# A helical minibinder on a lettuce Myb/SANT-like domain

The surface this binder covers is a helical face rich in lysine and arginine, bordered by loops. It belongs to a Myb/SANT-like domain-containing protein from Lactuca virosa. All structures and binding outcomes here are computed, not measured.

Target: MDSNTERRLPLWDTPTHMVFVELCLNEARLGNKPGSHFNKAGYDNLINNMKEQTGKTLNHKQIKIDWESMKRDWRLFDRLMRLESGIGWDPVNKSIVASSEWWDEKIKVDKDYDKFRGKNLEMYQTHYVALFRDYVTVGDIS

Starting binder: DRRLDRMIESIQKMIQALKAVVDRYLDRADRVQRYLDRHPDDGGSRRVRRARRELDSLEDTLMFLLFLLDQADDALDAVEEIRQ

The 84-residue binder lays its second helix along the target from Lys61 to Arg79, while its first reaches the target's Val109, Asp110 and Asp112. Each candidate mutates the baseline, the best binder so far.

## Arginine 34 to alanine

Arg34, in the first helix, has no lasting target contact. The predicted effect on binding, judged against the baseline, is neutral. Alanine makes no steady contact either, and the baseline stands.

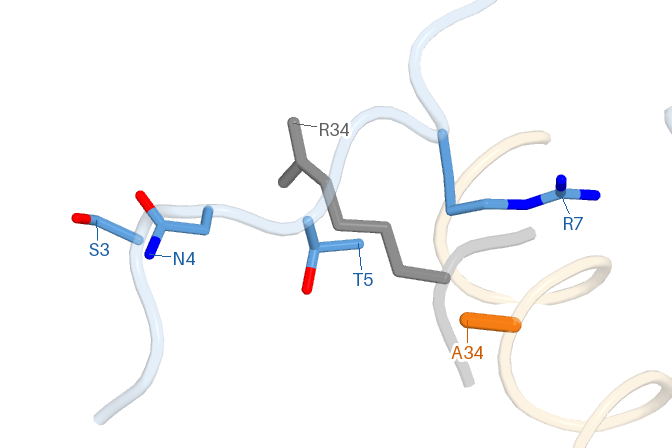
Arginine 34 (gray) to alanine (orange), with target Ser3, Asn4, Thr5 and Arg7 (blue). Dashes in these pictures mark polar contacts in a single prediction; only those that persist from model to model count as bonds in the text.

## Leucine 62 to tyrosine

Leu62, in the second helix, rests against target Ile65. The modelled interaction suffers greatly. The binder adopts another pose, with tyrosine meeting target Arg75 and Asp78, perhaps because the ring fits poorly beside Ile65.

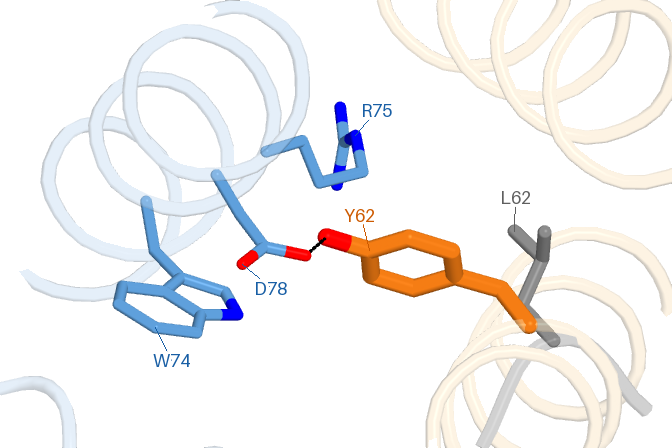
Leucine 62 to tyrosine, the old binder overlaid on the new pose, with target Trp74, Arg75 and Asp78.

## Methionine 7 to glutamate, glutamate 80 to leucine

Met7 has no steady partner; Glu80, late in the second helix, grazes target Arg79 and Leu83. I'd call this pair a predicted winner, and it becomes the baseline. Leu80 settles against those residues, and binder Glu81 gains a salt bridge to target Arg82. Nonpolar packing is a plausible cause, since Glu7 stays unengaged, but neither mutation is tested alone.

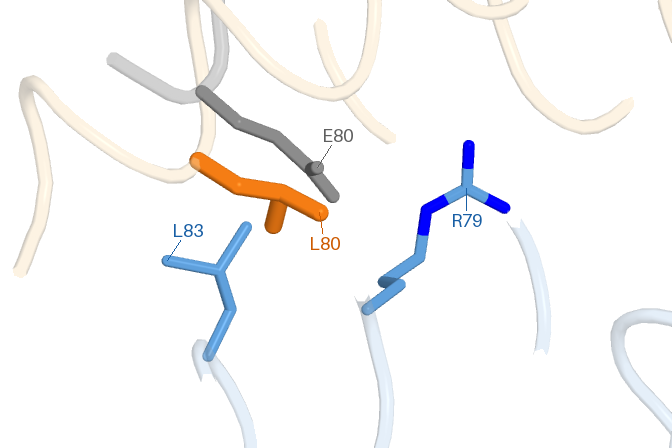
Glutamate 80 to leucine, with target Arg79 and Leu83.

## Leucine 62 to phenylalanine

Leu62 still touches target Ile65. The candidate is a weaker predicted hit than the baseline. Phenylalanine keeps that contact, but the first helix loses hydrogen bonds to target Asp110 and Gln62, suggesting that the ring nudges the binder.

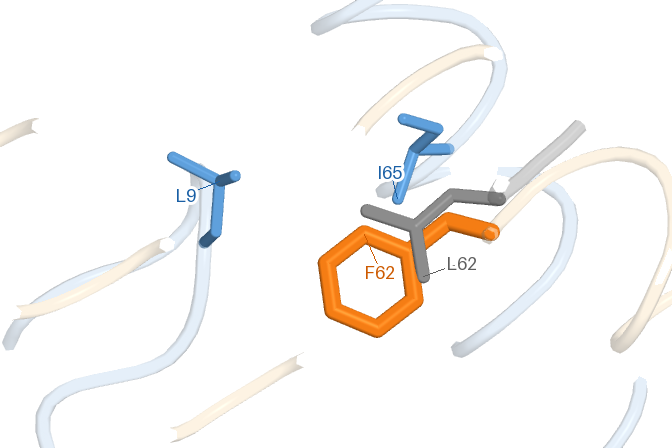
Leucine 62 to phenylalanine, with target Leu9 and Ile65.

## Aspartate 70 to tryptophan, aspartate 77 to glutamate

In the second helix, Asp70 forms salt bridges with target Lys71 and Arg75, and Asp77 with Arg75 and Arg79. The computed effect on binding is a large reduction. Tryptophan offers only packing, and Glu77 bridges only to Arg75. Lost charge pairing probably matters, though each mutation's share is unknown.

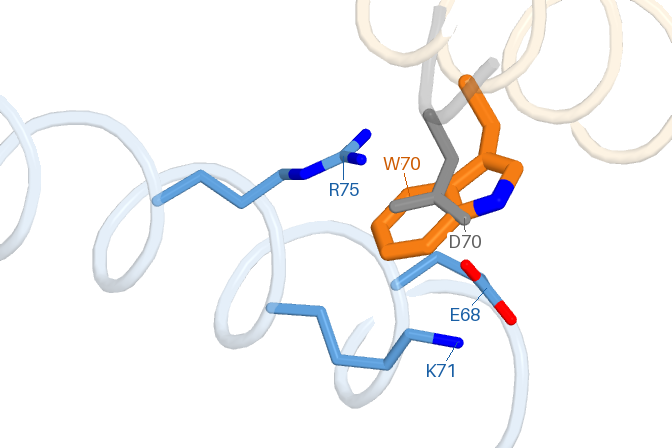
Aspartate 70 to tryptophan, with target Glu68, Lys71 and Arg75.

## Glutamate 59 to valine, aspartate 73 to glutamate

On the same helix, Glu59 hydrogen-bonds to target Asn59 and Gln62, while Asp73 pairs with target Arg72 and Arg79. The predicted interaction suffers. Valine packs without those hydrogen bonds, and Glu73 loses Arg72 and approaches the target's like-charged Asp110. Binder Leu62 and Leu66 also lose their packing; either mutation could be responsible.

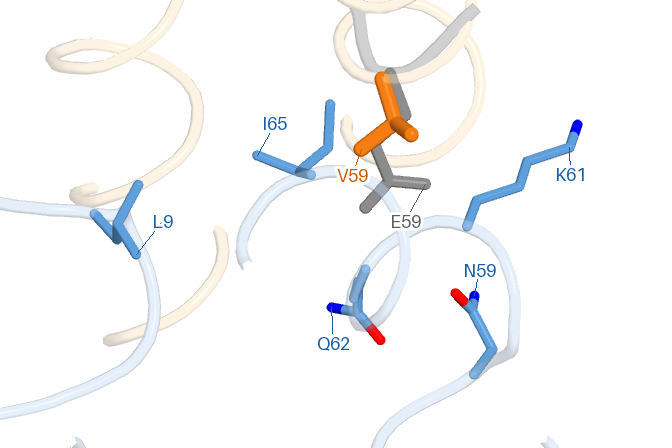
Glutamate 59 to valine, with target Asn59, Lys61, Gln62 and Ile65.

## Glutamine 33 to methionine

Gln33, in the first helix, hydrogen-bonds to target Gln62. I'd call this mutation neutral for predicted binding. Methionine instead lies against target Arg8 and Leu9, apparently an even trade, and is not retained.

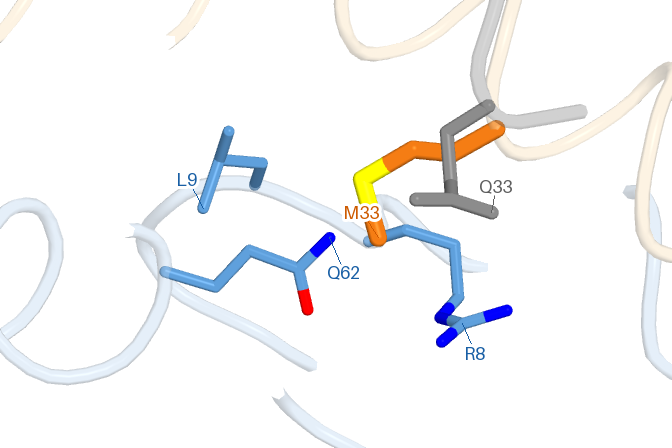
Glutamine 33 to methionine, with target Arg8, Leu9 and Gln62.

## Glutamine 16 to asparagine

Gln16, in the first helix, hydrogen-bonds to target Asp110 and the Val109 backbone. The candidate is computed to be a comparable hit, leaving the baseline unchanged. The shorter amide keeps only the backbone bond, so the Asp110 contact seems dispensable.

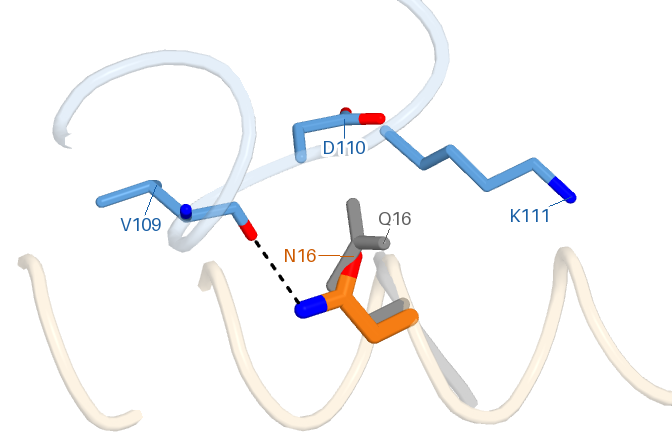
Glutamine 16 to asparagine, with target Val109, Asp110 and Lys111.

## Aspartate 60 to glutamate, aspartate 73 to serine

Asp60, in the second helix, pairs with target Lys61, and Asp73 with target Arg72 and Arg79. The effect on predicted binding is a steep reduction. Glu60 preserves its salt bridge, whereas uncharged serine merely touches target Arg75, making position 73 the likelier cause.

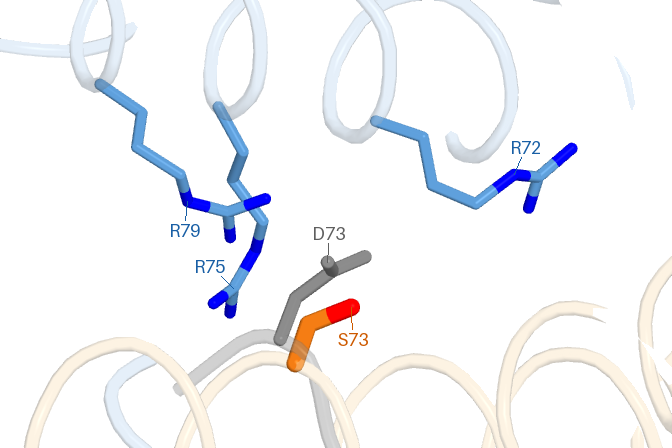
Aspartate 73 to serine, with target Arg72, Arg75 and Arg79.

## Aspartate 73 to tryptophan

Here Asp73, the partner of target Arg72 and Arg79, changes alone. The modelled interaction suffers severely. The indole lies against target Arg75, Leu76 and Arg79, but the position's salt bridges vanish, as does binder Asp77's to Arg75. Added surface apparently cannot replace charge here.

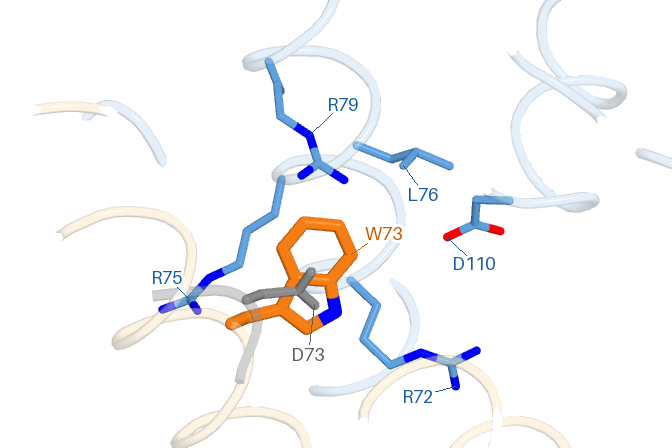
Aspartate 73 to tryptophan, with target Arg72, Arg75, Leu76 and Arg79.

## Methionine 63 to isoleucine

Met63, in the second helix, nestles among target Lys61, Lys64 and Ile65. I'd call isoleucine a winner for predicted binding, and it joins the baseline. Its partners are identical, so contacts do not explain the gain; a stiffer, branched side chain may fit more snugly.

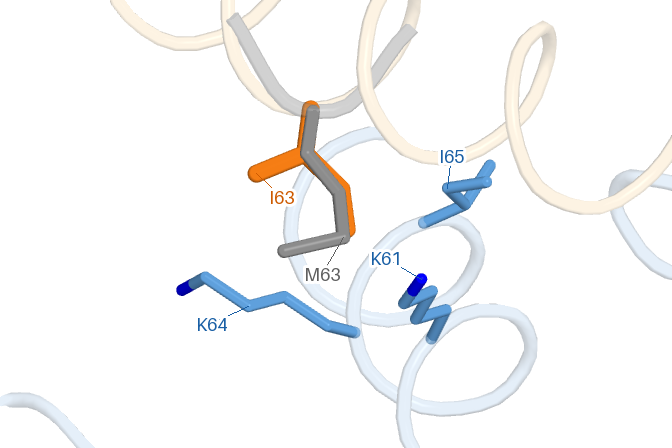
Methionine 63 to isoleucine, with target Lys61, Lys64 and Ile65.

## Aspartate 74 to glutamate

Asp74, in the second helix, forms a salt bridge with target Arg75. The candidate is a comparable predicted hit and is set aside. Glutamate only brushes Arg75, a loss perhaps cushioned by binder Asp70 and Asp77, which also engage it.

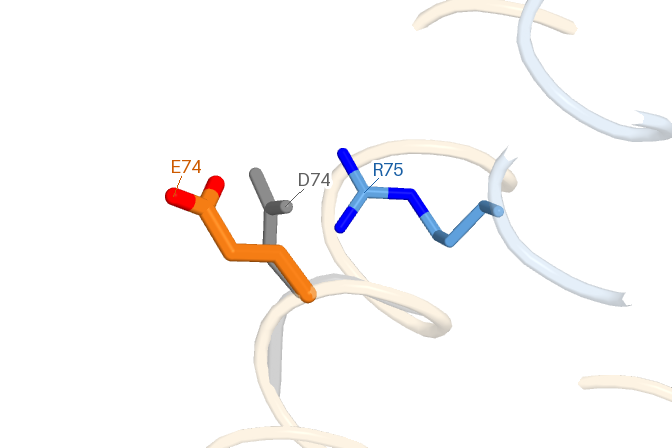
Aspartate 74 to glutamate, with target Arg75.

## Glutamate 59 to glutamine, leucine 69 to methionine

Glu59 hydrogen-bonds to target Asn59 and Gln62; farther along the helix, Leu69 leans on target Arg72. The computed effect on binding is neutral, and the baseline stands. Both replacements preserve these contacts, suggesting that binder position 59 needs no negative charge.

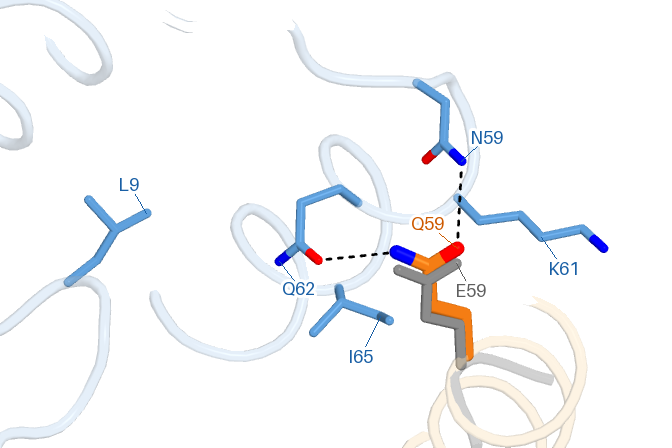
Glutamate 59 to glutamine, with target Asn59, Lys61, Gln62 and Ile65.

## Aspartate 30 to arginine, leucine 62 to histidine

Asp30, in the first helix, touches target Arg7 and bonds to the Arg8 backbone; Leu62 meets target Ile65. The predicted interaction suffers. Arg30 bonds to the target backbone at Leu9 and Pro10, while histidine stays on Ile65. A poorly suited ring would echo the earlier mutations at 62, though arginine may contribute.

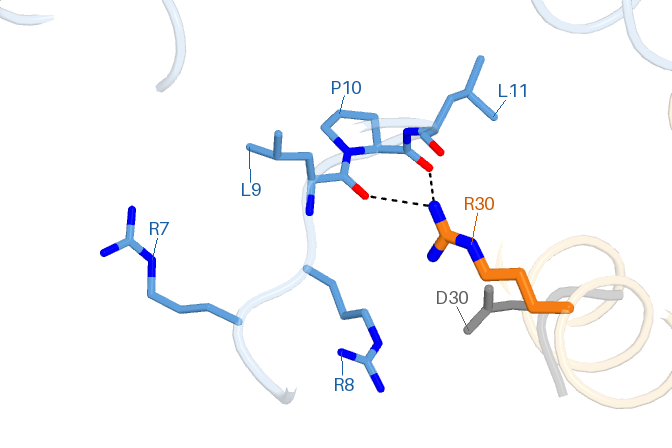
Aspartate 30 to arginine, with target Arg7, Arg8, Leu9 and Pro10.

## Aspartate 37 to asparagine, glutamate 59 to leucine

Asp37, in the first helix, lacks a steady partner; Glu59 combines its hydrogen bonds with packing against target Lys61, Gln62 and Ile65. I'd call the pair neutral for modelled binding, and neither is kept. Asn37 remains unengaged, and leucine preserves the packing, which may suffice without the hydrogen bonds.

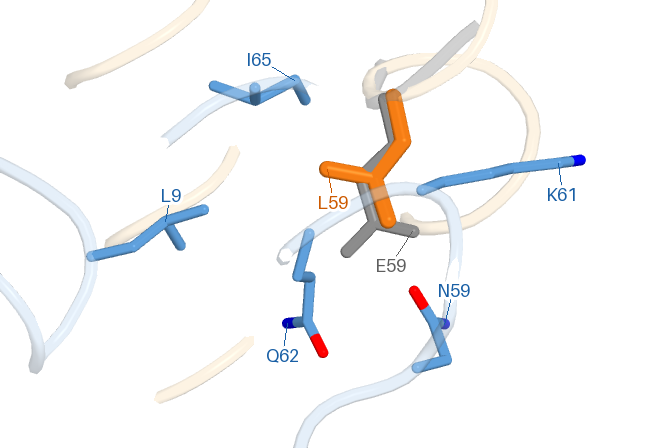
Glutamate 59 to leucine, with target Asn59, Lys61, Gln62 and Ile65.

## Lysine 19 to asparagine, glutamate 59 to lysine

Lys19, in the first helix, pairs with target Asp112 near like-charged Arg72; Glu59 contacts target Asn59, Lys61, Gln62 and Ile65. The candidate is a far weaker predicted hit. Asn19 hydrogen-bonds to Arg72 and Asp112, while Lys59 loses the bond to target Asn59. Positive charge beside Lys61 may be costly, but so may the lost Asp112 salt bridge and other first-helix contacts.

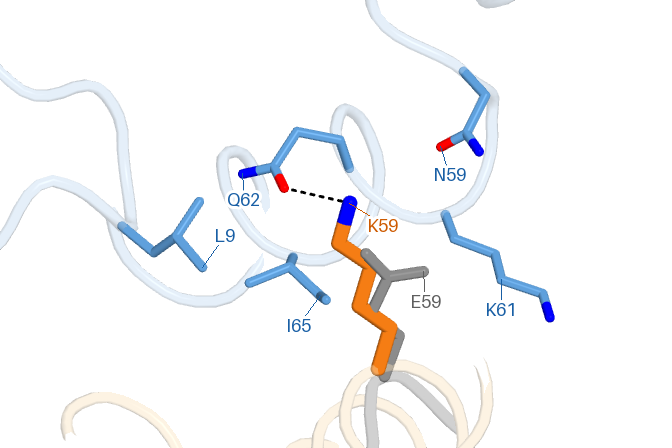
Glutamate 59 to lysine, with target Asn59, Lys61, Gln62 and Ile65.

## Aspartate 73 to tyrosine

Asp73 again starts out bridging target Arg72 and Arg79. The predicted effect on binding is a reduction. Tyrosine contacts target Arg72, Arg75 and Leu76 and hydrogen-bonds to Asp110, which seemingly fails to repay the lost salt bridges.

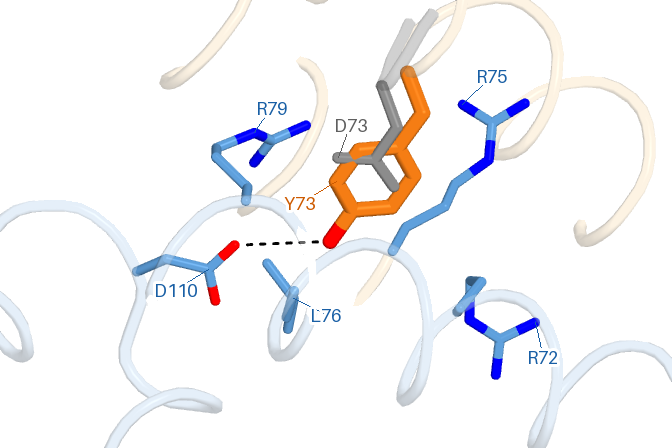
Aspartate 73 to tyrosine, with target Arg72, Arg75, Leu76, Arg79 and Asp110.

## Glutamine 16 to lysine, arginine 38 to glutamate

In the first helix, Gln16 engages target Val109 and Asp110, while Arg38 has no lasting contact. The modelled interaction is essentially unaffected, and the baseline stands. Lys16 bonds to the backbone of target Lys108 instead, perhaps a fair exchange, and Glu38 stays unengaged.

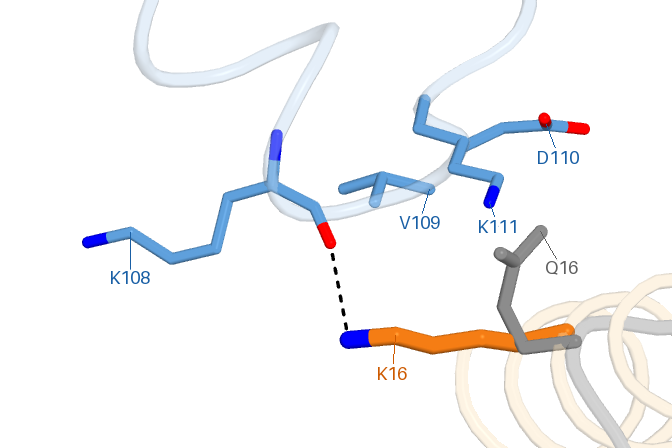
Glutamine 16 to lysine, with target Lys108, Val109, Asp110 and Lys111.

## What this target wants from a binder

The best design carries methionine 7 to glutamate, glutamate 80 to leucine and methionine 63 to isoleucine. It is predicted to bind better than the start, through a confidently modelled interface.

Final binder: DRRLDREIESIQKMIQALKAVVDRYLDRADRVQRYLDRHPDDGGSRRVRRARRELDSLEDTLIFLLFLLDQADDALDAVLEIRQ

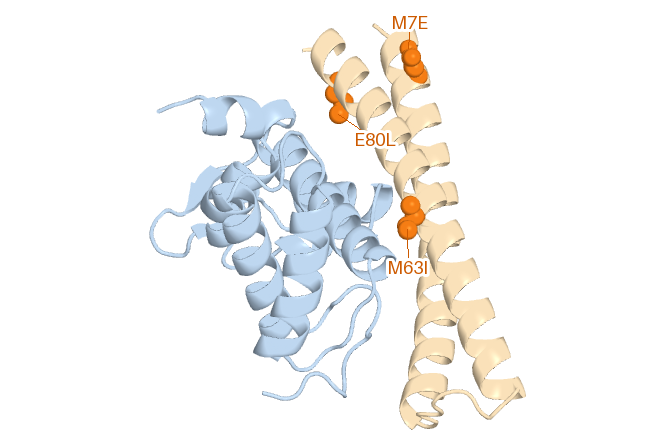
The final complex, with the target pale blue, the binder pale orange and its mutated side chains as orange spheres.

The predictions favor a second helix whose Asp70, Asp73 and Asp77 face the target's Lys71, Arg72, Arg75 and Arg79. The evidence is strongest for Asp73: every candidate replacing it loses the Arg72 salt bridge and fares worse, although glutamate and serine appear only alongside other mutations. On either side of these acids, the predictions favor aliphatic side chains: Leu62 and Ile63 against target Ile65, and probably Leu80 against target Leu83.

Binder positions 16, 33, 34 and 74 tolerate the changes tried, and 59 accepts glutamine or leucine in paired mutations. The predictions argue against rings at 62 and 73 and, less certainly, against tryptophan at 70 or lysine at 59.